The starting design is a 68-residue minibinder whose three helices lie against a largely helical target, a Ty1-copia retrotransposon protein from lamiids, or possibly one domain of it.

Target: MTNTLFDLFINHKSARTIWNTLESRYGGDDAGRTKYVVGKWLQFQIVDGKPIMDQVHEYENLVANVLSEDMKMCKILQANVLLEKFPPSWNDYRNYLKHKKRDLTLQELISHMRTEEAN

Starting binder: SSSSSSSFIRRLRKLANGNKYYFALALLLTINELEDMLEETDDEERKKAIRELIKEFEKELMDVIRAQ

Folding the sequences together gives this model.
Amino acid sequence: MTNTLFDLFINHKSARTIWNTLESRYGGDDAGRTKYVVGKWLQFQIVDGKPIMDQVHEYENLVANVLSEDMKMCKILQANVLLEKFPPSWNDYRNYLKHKKRDLTLQELISHMRTEEAN
Amino acid sequence: SSSSSSSFIRRLRKLANGNKYYFALALLLTINELEDMLEETDDEERKKAIRELIKEFEKELMDVIRAQ
């Protein structure tokens, strides 16, 4: 099933077509802004020793900036990326969140993190 | 992952030529195209398969993020 649907996707899109879209949208003189915005979002890491909710608000701003670059990112993906940015000292907490029965949206994840900080 | 999606990911990686920001963008665009396909599909079995494809590309994106 998965291979058949991917074959249909390939018949309508190819790796070069995706790349040509990327070049068309982000390859001109404006590309510096997109690289900067996506780069900051990719490089973001939560660190120990700084207030966690300040860092969460920084992450929210980075996501908003990426979305402003004509990109889509569903709220579950936004949350899953934030989970990968937890420092190693939070590995047990990350594993607890990743093993919930369903994926969380970013706002659901932030709500859980706010409660954990208050404890 | 399937050999078809792995081949597609390898082609995107070759096109990015070591630029991890452009590779991440290409992965996001691919996910966006699959999400559009998901919205256009009414069949629940096909929706499930498209969601599985999206997870494969999301996994590759997470690998890029973890390598930072």

Helix 1 rests on target F6, A15 and W19. Helix 2 runs across target L42, V38, L22, M71 and F9, while helix 3 reaches target L5, L77, V81 and E84. All structures here are modeled, and every verdict on binding is computed from them rather than measured. Mutations are made in the reference, the best binder so far.

## Variant 1: Q68D

The binder's last residue, Q68, lies against target L42. What does a shorter, charged side chain do there?

Result: Predicted affinity falls. D68 finds no stable partner, and binder L28 loses target W41. Aspartate probably suits this nonpolar patch less than the longer, neutral glutamine.

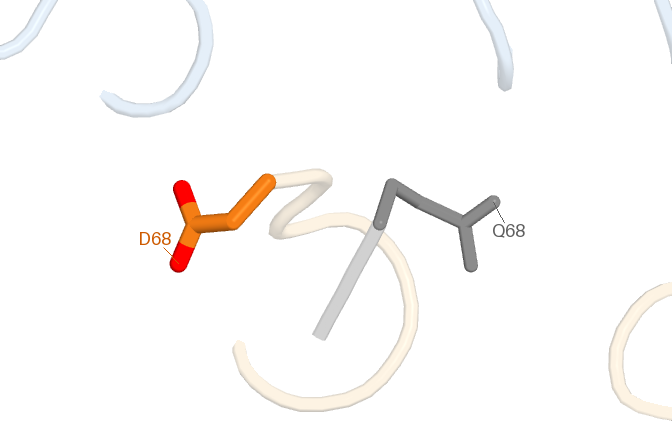
Q68D, with the old binder overlaid on the new pose, the old side chain gray and the new orange; target residues, blue elsewhere, are too distant to appear. These views use one predicted model apiece and draw its polar contacts as dashes; the text follows the consensus of the predictions, so the two can differ.

## Variant 2: E52G+R66L

In helix 3, E52 has no lasting target contact, while R66 forms a salt bridge with target E84 near the like-charged target K98. What follows from removing both binder charges?

Result: Predicted affinity is lower. L66 still touches target E84, without the bridge. That loss, glycine's tendency to loosen helices, or both could be responsible.

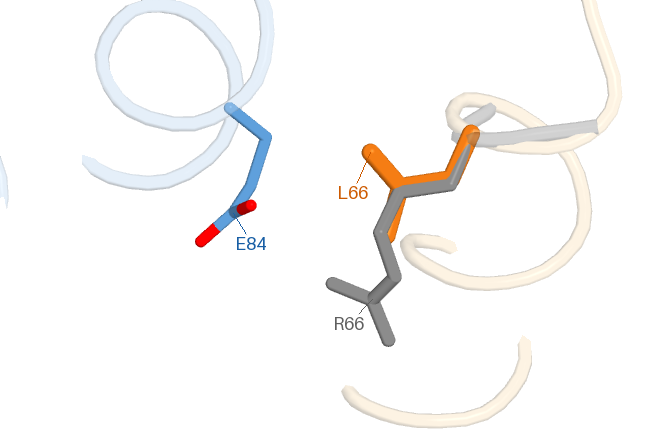
R66L beside target E84.

## Variant 3: L12P+N32Y

Binder L12 sits on target A15 and I18, and binder N32 hydrogen-bonds to the backbone of target K72. How do proline and tyrosine fare?

Result: The pair lowers predicted affinity. The binder shifts, P12 meets target E23, and helix 1 leaves target F6. Y32 touches target K72 without the hydrogen bond. Proline may distort helix 1, though its effect is not isolated.

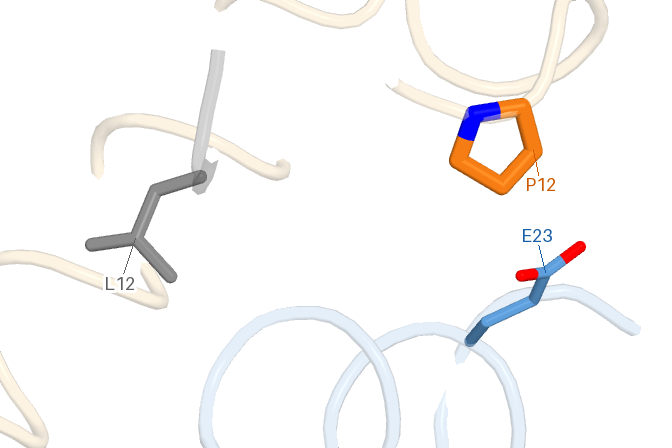
L12P with target E23, the old binder overlaid on the new pose.

## Variant 4: F8L

Binder F8 spreads across target F6, F9, I10, S14, A15 and I18. Does its ring matter?

Result: Predicted affinity is about the same, so the reference stays. L8 keeps only target F9 and A15, and binder E33 and F57 also lose packing. The contacts do not explain this tolerance.

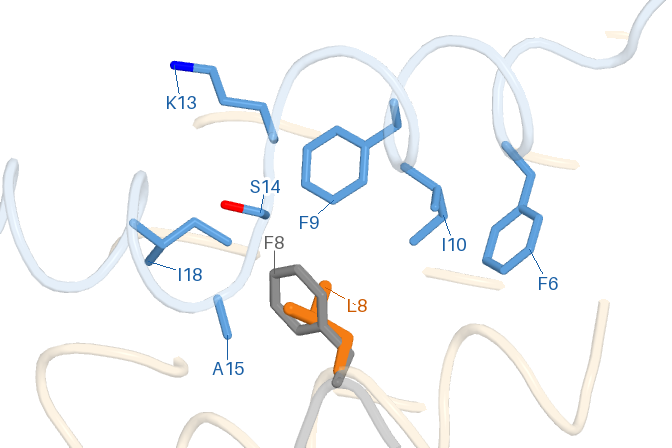
F8L among target F6, F9, A15, I18 and their neighbors.

## Variant 5: S2E+M37Q

Binder S2 has no regular partner, while M37 leans on target L5 and F9. What comes of making both positions more polar?

Result: Predicted affinity holds level, and neither mutation is kept. Q37 loses target L5 but hydrogen-bonds to the backbone of target F9, perhaps offsetting the packing that binder E33 and L34 lose there.

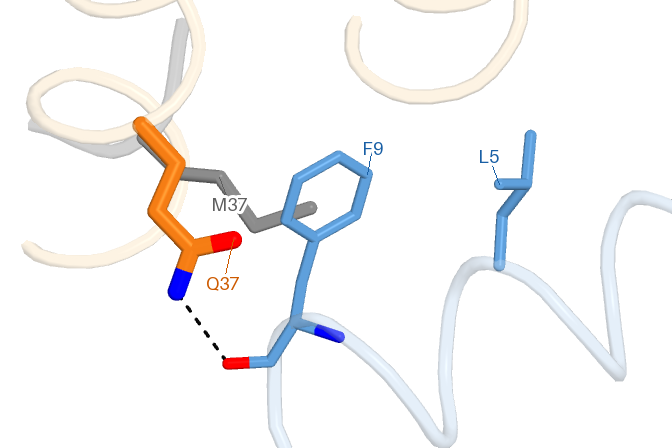
M37Q with target L5 and F9.

## Variant 6: Y21V

In helix 2, Y21 touches target G39 and L42 and hydrogen-bonds to target Q43. How does a small, branched side chain compare?

Result: Predicted affinity rises, and this variant becomes the reference. V21 settles against target K35 and V38. A compact nonpolar group seems to fit well enough there to outweigh the lost hydrogen bond.

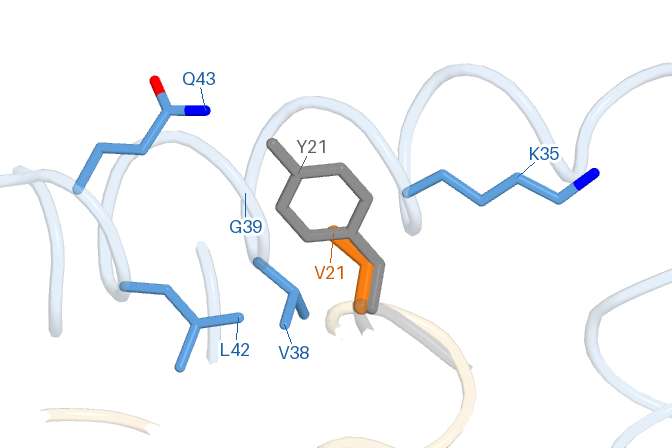
Y21V with target K35, V38, G39, L42 and Q43.

## Variant 7: L15M

In the new reference, binder L15 rests on target R16 and W19. Does flexible methionine make a difference?

Result: Predicted affinity is essentially unchanged, so leucine stays. M15 keeps both partners and adds target A15, suggesting that either side chain covers this patch adequately.

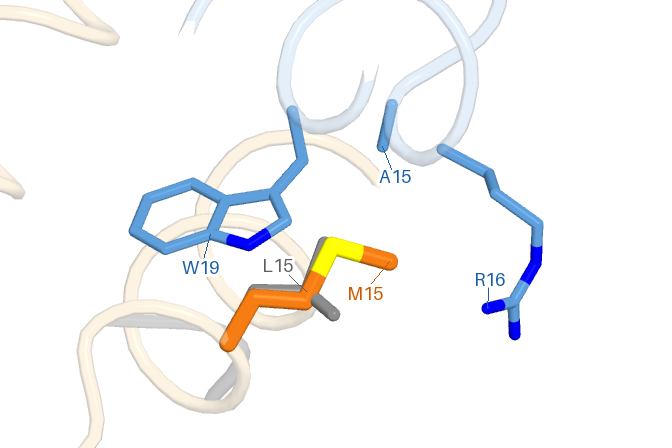
L15M against target A15, R16 and W19.

## Variant 8: S7Y+L15M

Binder S7 makes no consistent target contact. What if tyrosine replaces it while L15, beside target R16 and W19, again becomes methionine?

Result: Predicted affinity stays level, and the reference stands. M15 again adds target A15, while binder I50 loses target L5. Y7 finds no partner, which probably explains why it adds nothing.

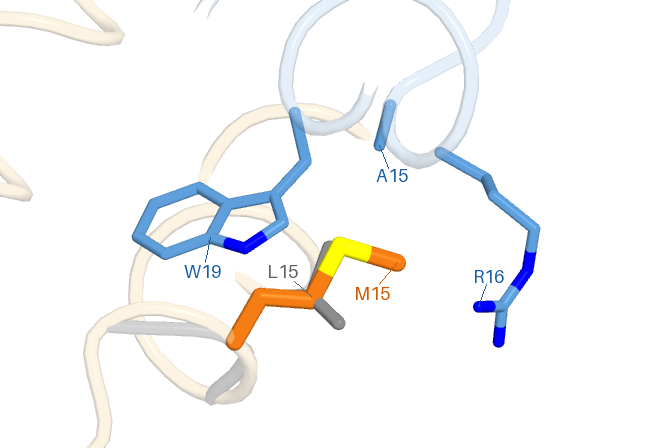
The L15M mutation of this pair, with target A15, R16 and W19.

## Variant 9: L12F+L15K

Binder L12 touches target A15 and I18, and binder L15 touches target R16 and W19. What do a ring and a positive charge bring?

Result: There is no clear change in predicted affinity, and both leucines stay. F12 adds target W19, while K15 keeps that tryptophan but loses target R16. The effects may cancel, or both positions may be permissive.

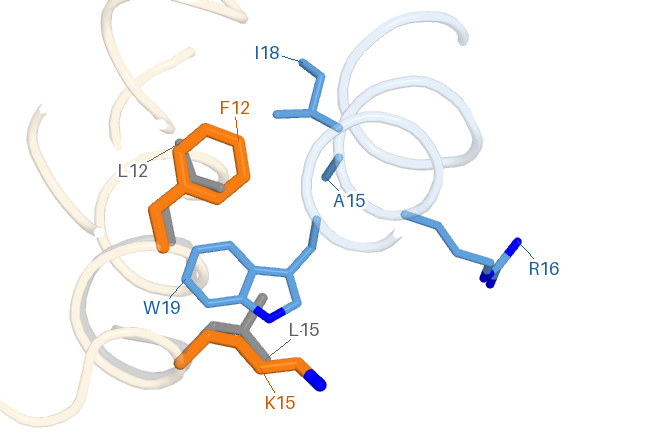
L12F+L15K with target A15, R16, I18 and W19.

## Variant 10: E33Y

Binder E33 lies against target K13. What happens when an aromatic ring replaces the acid?

Result: Predicted affinity is comparable, so glutamate remains. Y33 keeps target K13 and reaches target I18, possibly trading charge attraction for packing of similar worth.

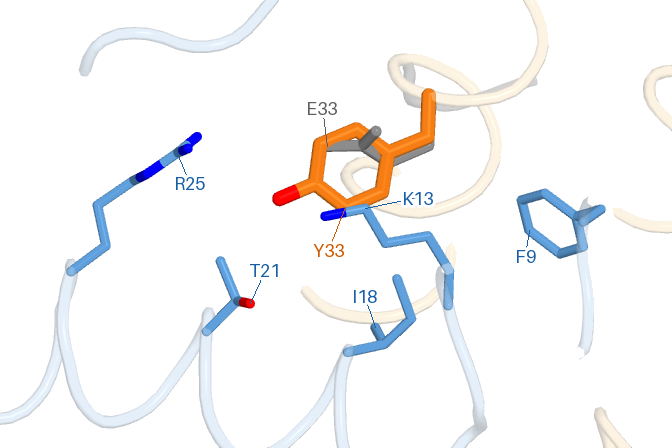
E33Y with target F9, K13, I18, T21 and R25.

## Variant 11: A24M+Q68Y

Binder A24 and Q68 both meet target L42. How does this patch respond to two larger side chains?

Result: Predicted affinity falls. Both retain target L42, with M24 adding target V38 and W41, and Y68 adding target Q43. These gains do not explain the fall; crowding is possible, but neither mutation can be singled out.

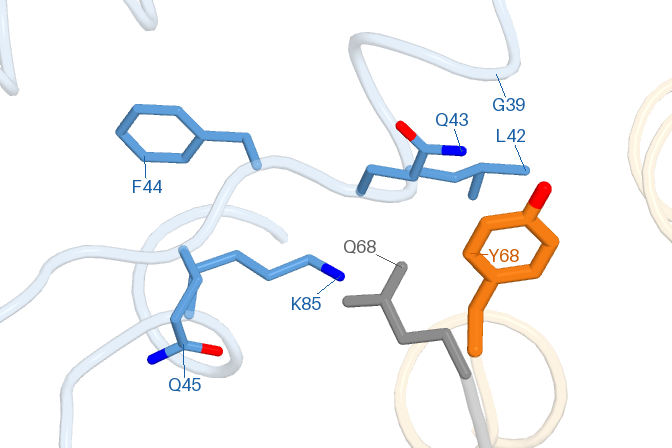
Q68Y with target L42, Q43 and surrounding residues.

## Variant 12: R11E+L53M

Binder R11 touches target A15, and binder L53 touches target F6. What does a charge reversal do alongside a nonpolar swap?

Result: Predicted affinity remains much the same, and the pair is set aside. E11 only grazes target A15, while M53 spans target F6 and I10, so small changes may balance.

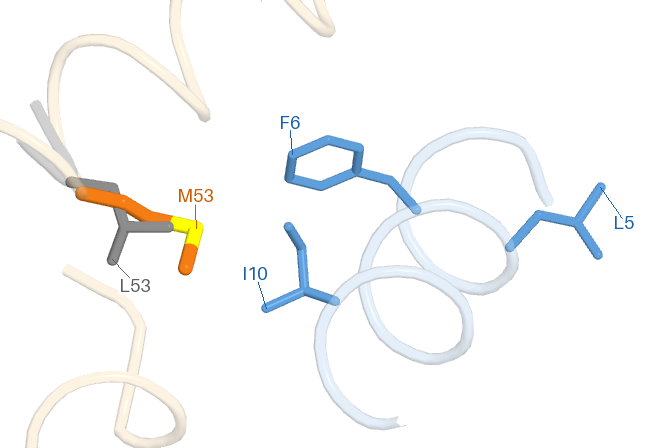
L53M with target L5, F6 and I10.

## Variant 13: S4I

Near the start of helix 1, S4 rests on target F6. How does nonpolar isoleucine behave there?

Result: Predicted affinity holds steady, and serine stays. I4 has no stable partner, and binder F8 also loses target F6, suggesting that these contacts contribute little.

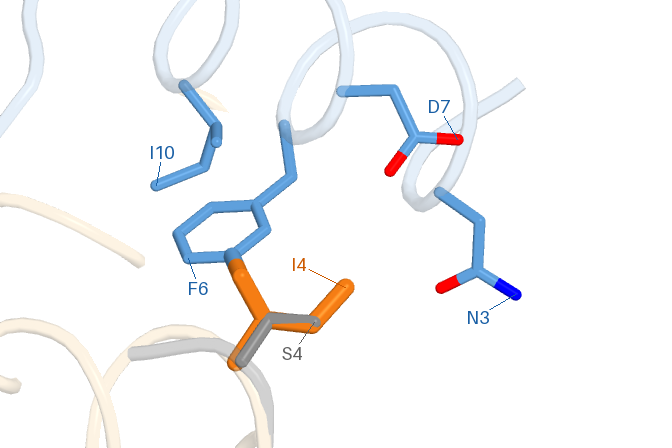
S4I near target N3, F6, D7 and I10.

## Variant 14: L25I+I65V

Binder L25 nestles among target L22, T34, V38 and M71, while binder I65 meets target V81 and K85. Does reshaping these nonpolar side chains matter?

Result: Predicted affinity is higher, and both mutations join Y21V in the reference. I25 exchanges target M71 for K35, V65 exchanges target K85 for E84, and binder V64 gains target L42. The helices may seat more snugly, though the credit cannot be divided.

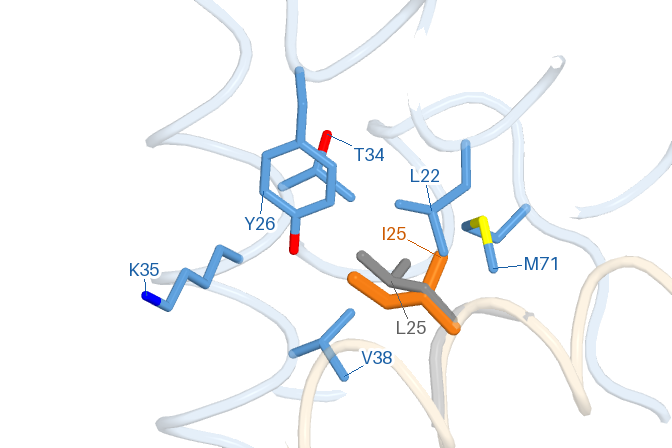
L25I among target L22, Y26, T34, K35, V38 and M71.

## Variant 15: S7Y+T30S

Binder S7 still lacks a partner, and T30 sits against target F9. What follows from enlarging the first and trimming the second?

Result: Predicted affinity is similar, leaving the reference in place. Y7 stays unengaged, S30 merely brushes target F9 and I18, and binder R11 and L12 lose some packing. Threonine's methyl group appears dispensable here.

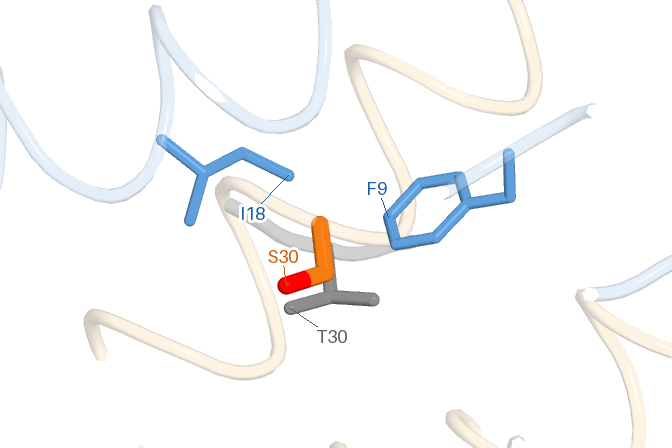
T30S with target F9 and I18.

## Variant 16: S7Y

What does tyrosine do alone in place of the unengaged binder S7?

Result: Predicted affinity shows no real change, so serine is retained. Y7 again has no lasting target contact. Elsewhere, gains such as binder I25 meeting target Y26 may offset losses around target R16 and W19.

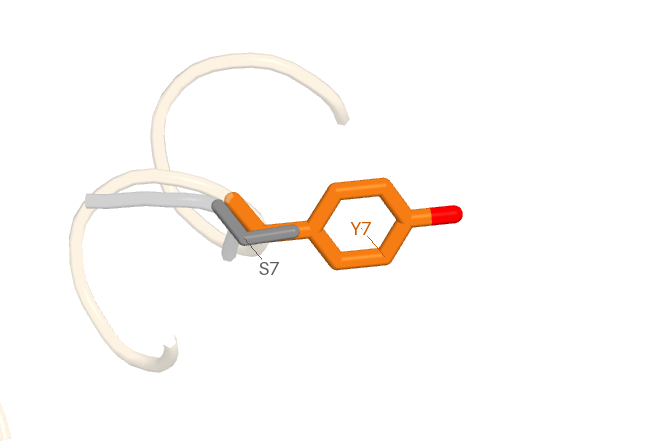
S7Y, with no target residue near enough to draw.

## Variant 17: A16I+D36E

Binder A16 lies against target W19, and binder D36 forms a salt bridge with target K72. What happens when both side chains grow?

Result: Predicted affinity is lower, and neither mutation is kept. E36 preserves the bridge, but I16 leaves target W19, which binder L12 now meets, and binder F8 and R11 lose target A15. Isoleucine may displace helix 1, although D36E could also contribute.

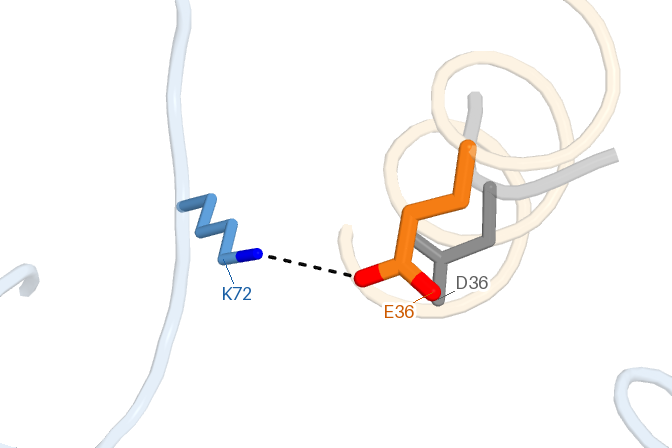
D36E beside target K72.

## What the predictions favor

The best design is variant 14, carrying Y21V+L25I+I65V, with a confidently modeled interface and far higher predicted affinity than the start.

Final binder: SSSSSSSFIRRLRKLANGNKVYFAIALLLTINELEDMLEETDDEERKKAIRELIKEFEKELMDVVRAQ

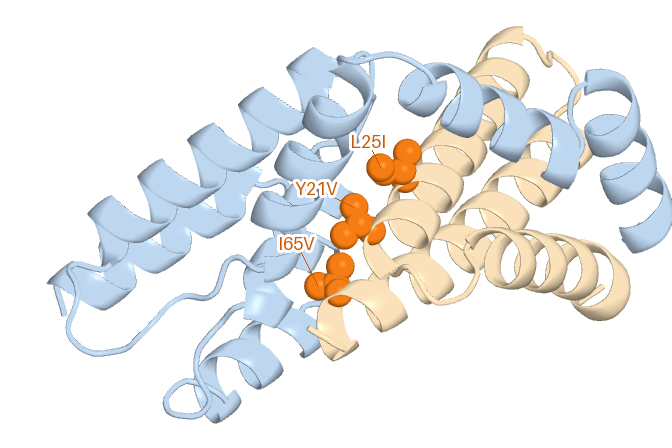
The final complex, with the target pale blue, the binder pale orange and side chains that differ from the start as orange spheres.

The predictions favor compact, branched nonpolar side chains against the target helix bearing K35 and V38. Valine at binder position 21 has the clearest support, while I25 and, facing target V81, V65 are supported as a pair. Binder Y22, L28, L29, L61 and M62 supply further packing, though no variant tests them.

Around this core, the favored design keeps binder N32 and D36 beside target K72, binder R66 paired with target E84, and neutral binder Q68 on target L42. Binder positions 4, 7, 8, 15 and 33 accept the substitutions tried without predicted gain, so added contacts alone are a poor guide.

The predictions argue against aspartate at binder position 68. More tentatively, because the evidence comes from paired mutations, they disfavor proline or glycine within the helices, removing the R66 salt bridge, and extra bulk at binder positions 16, 24 and 68.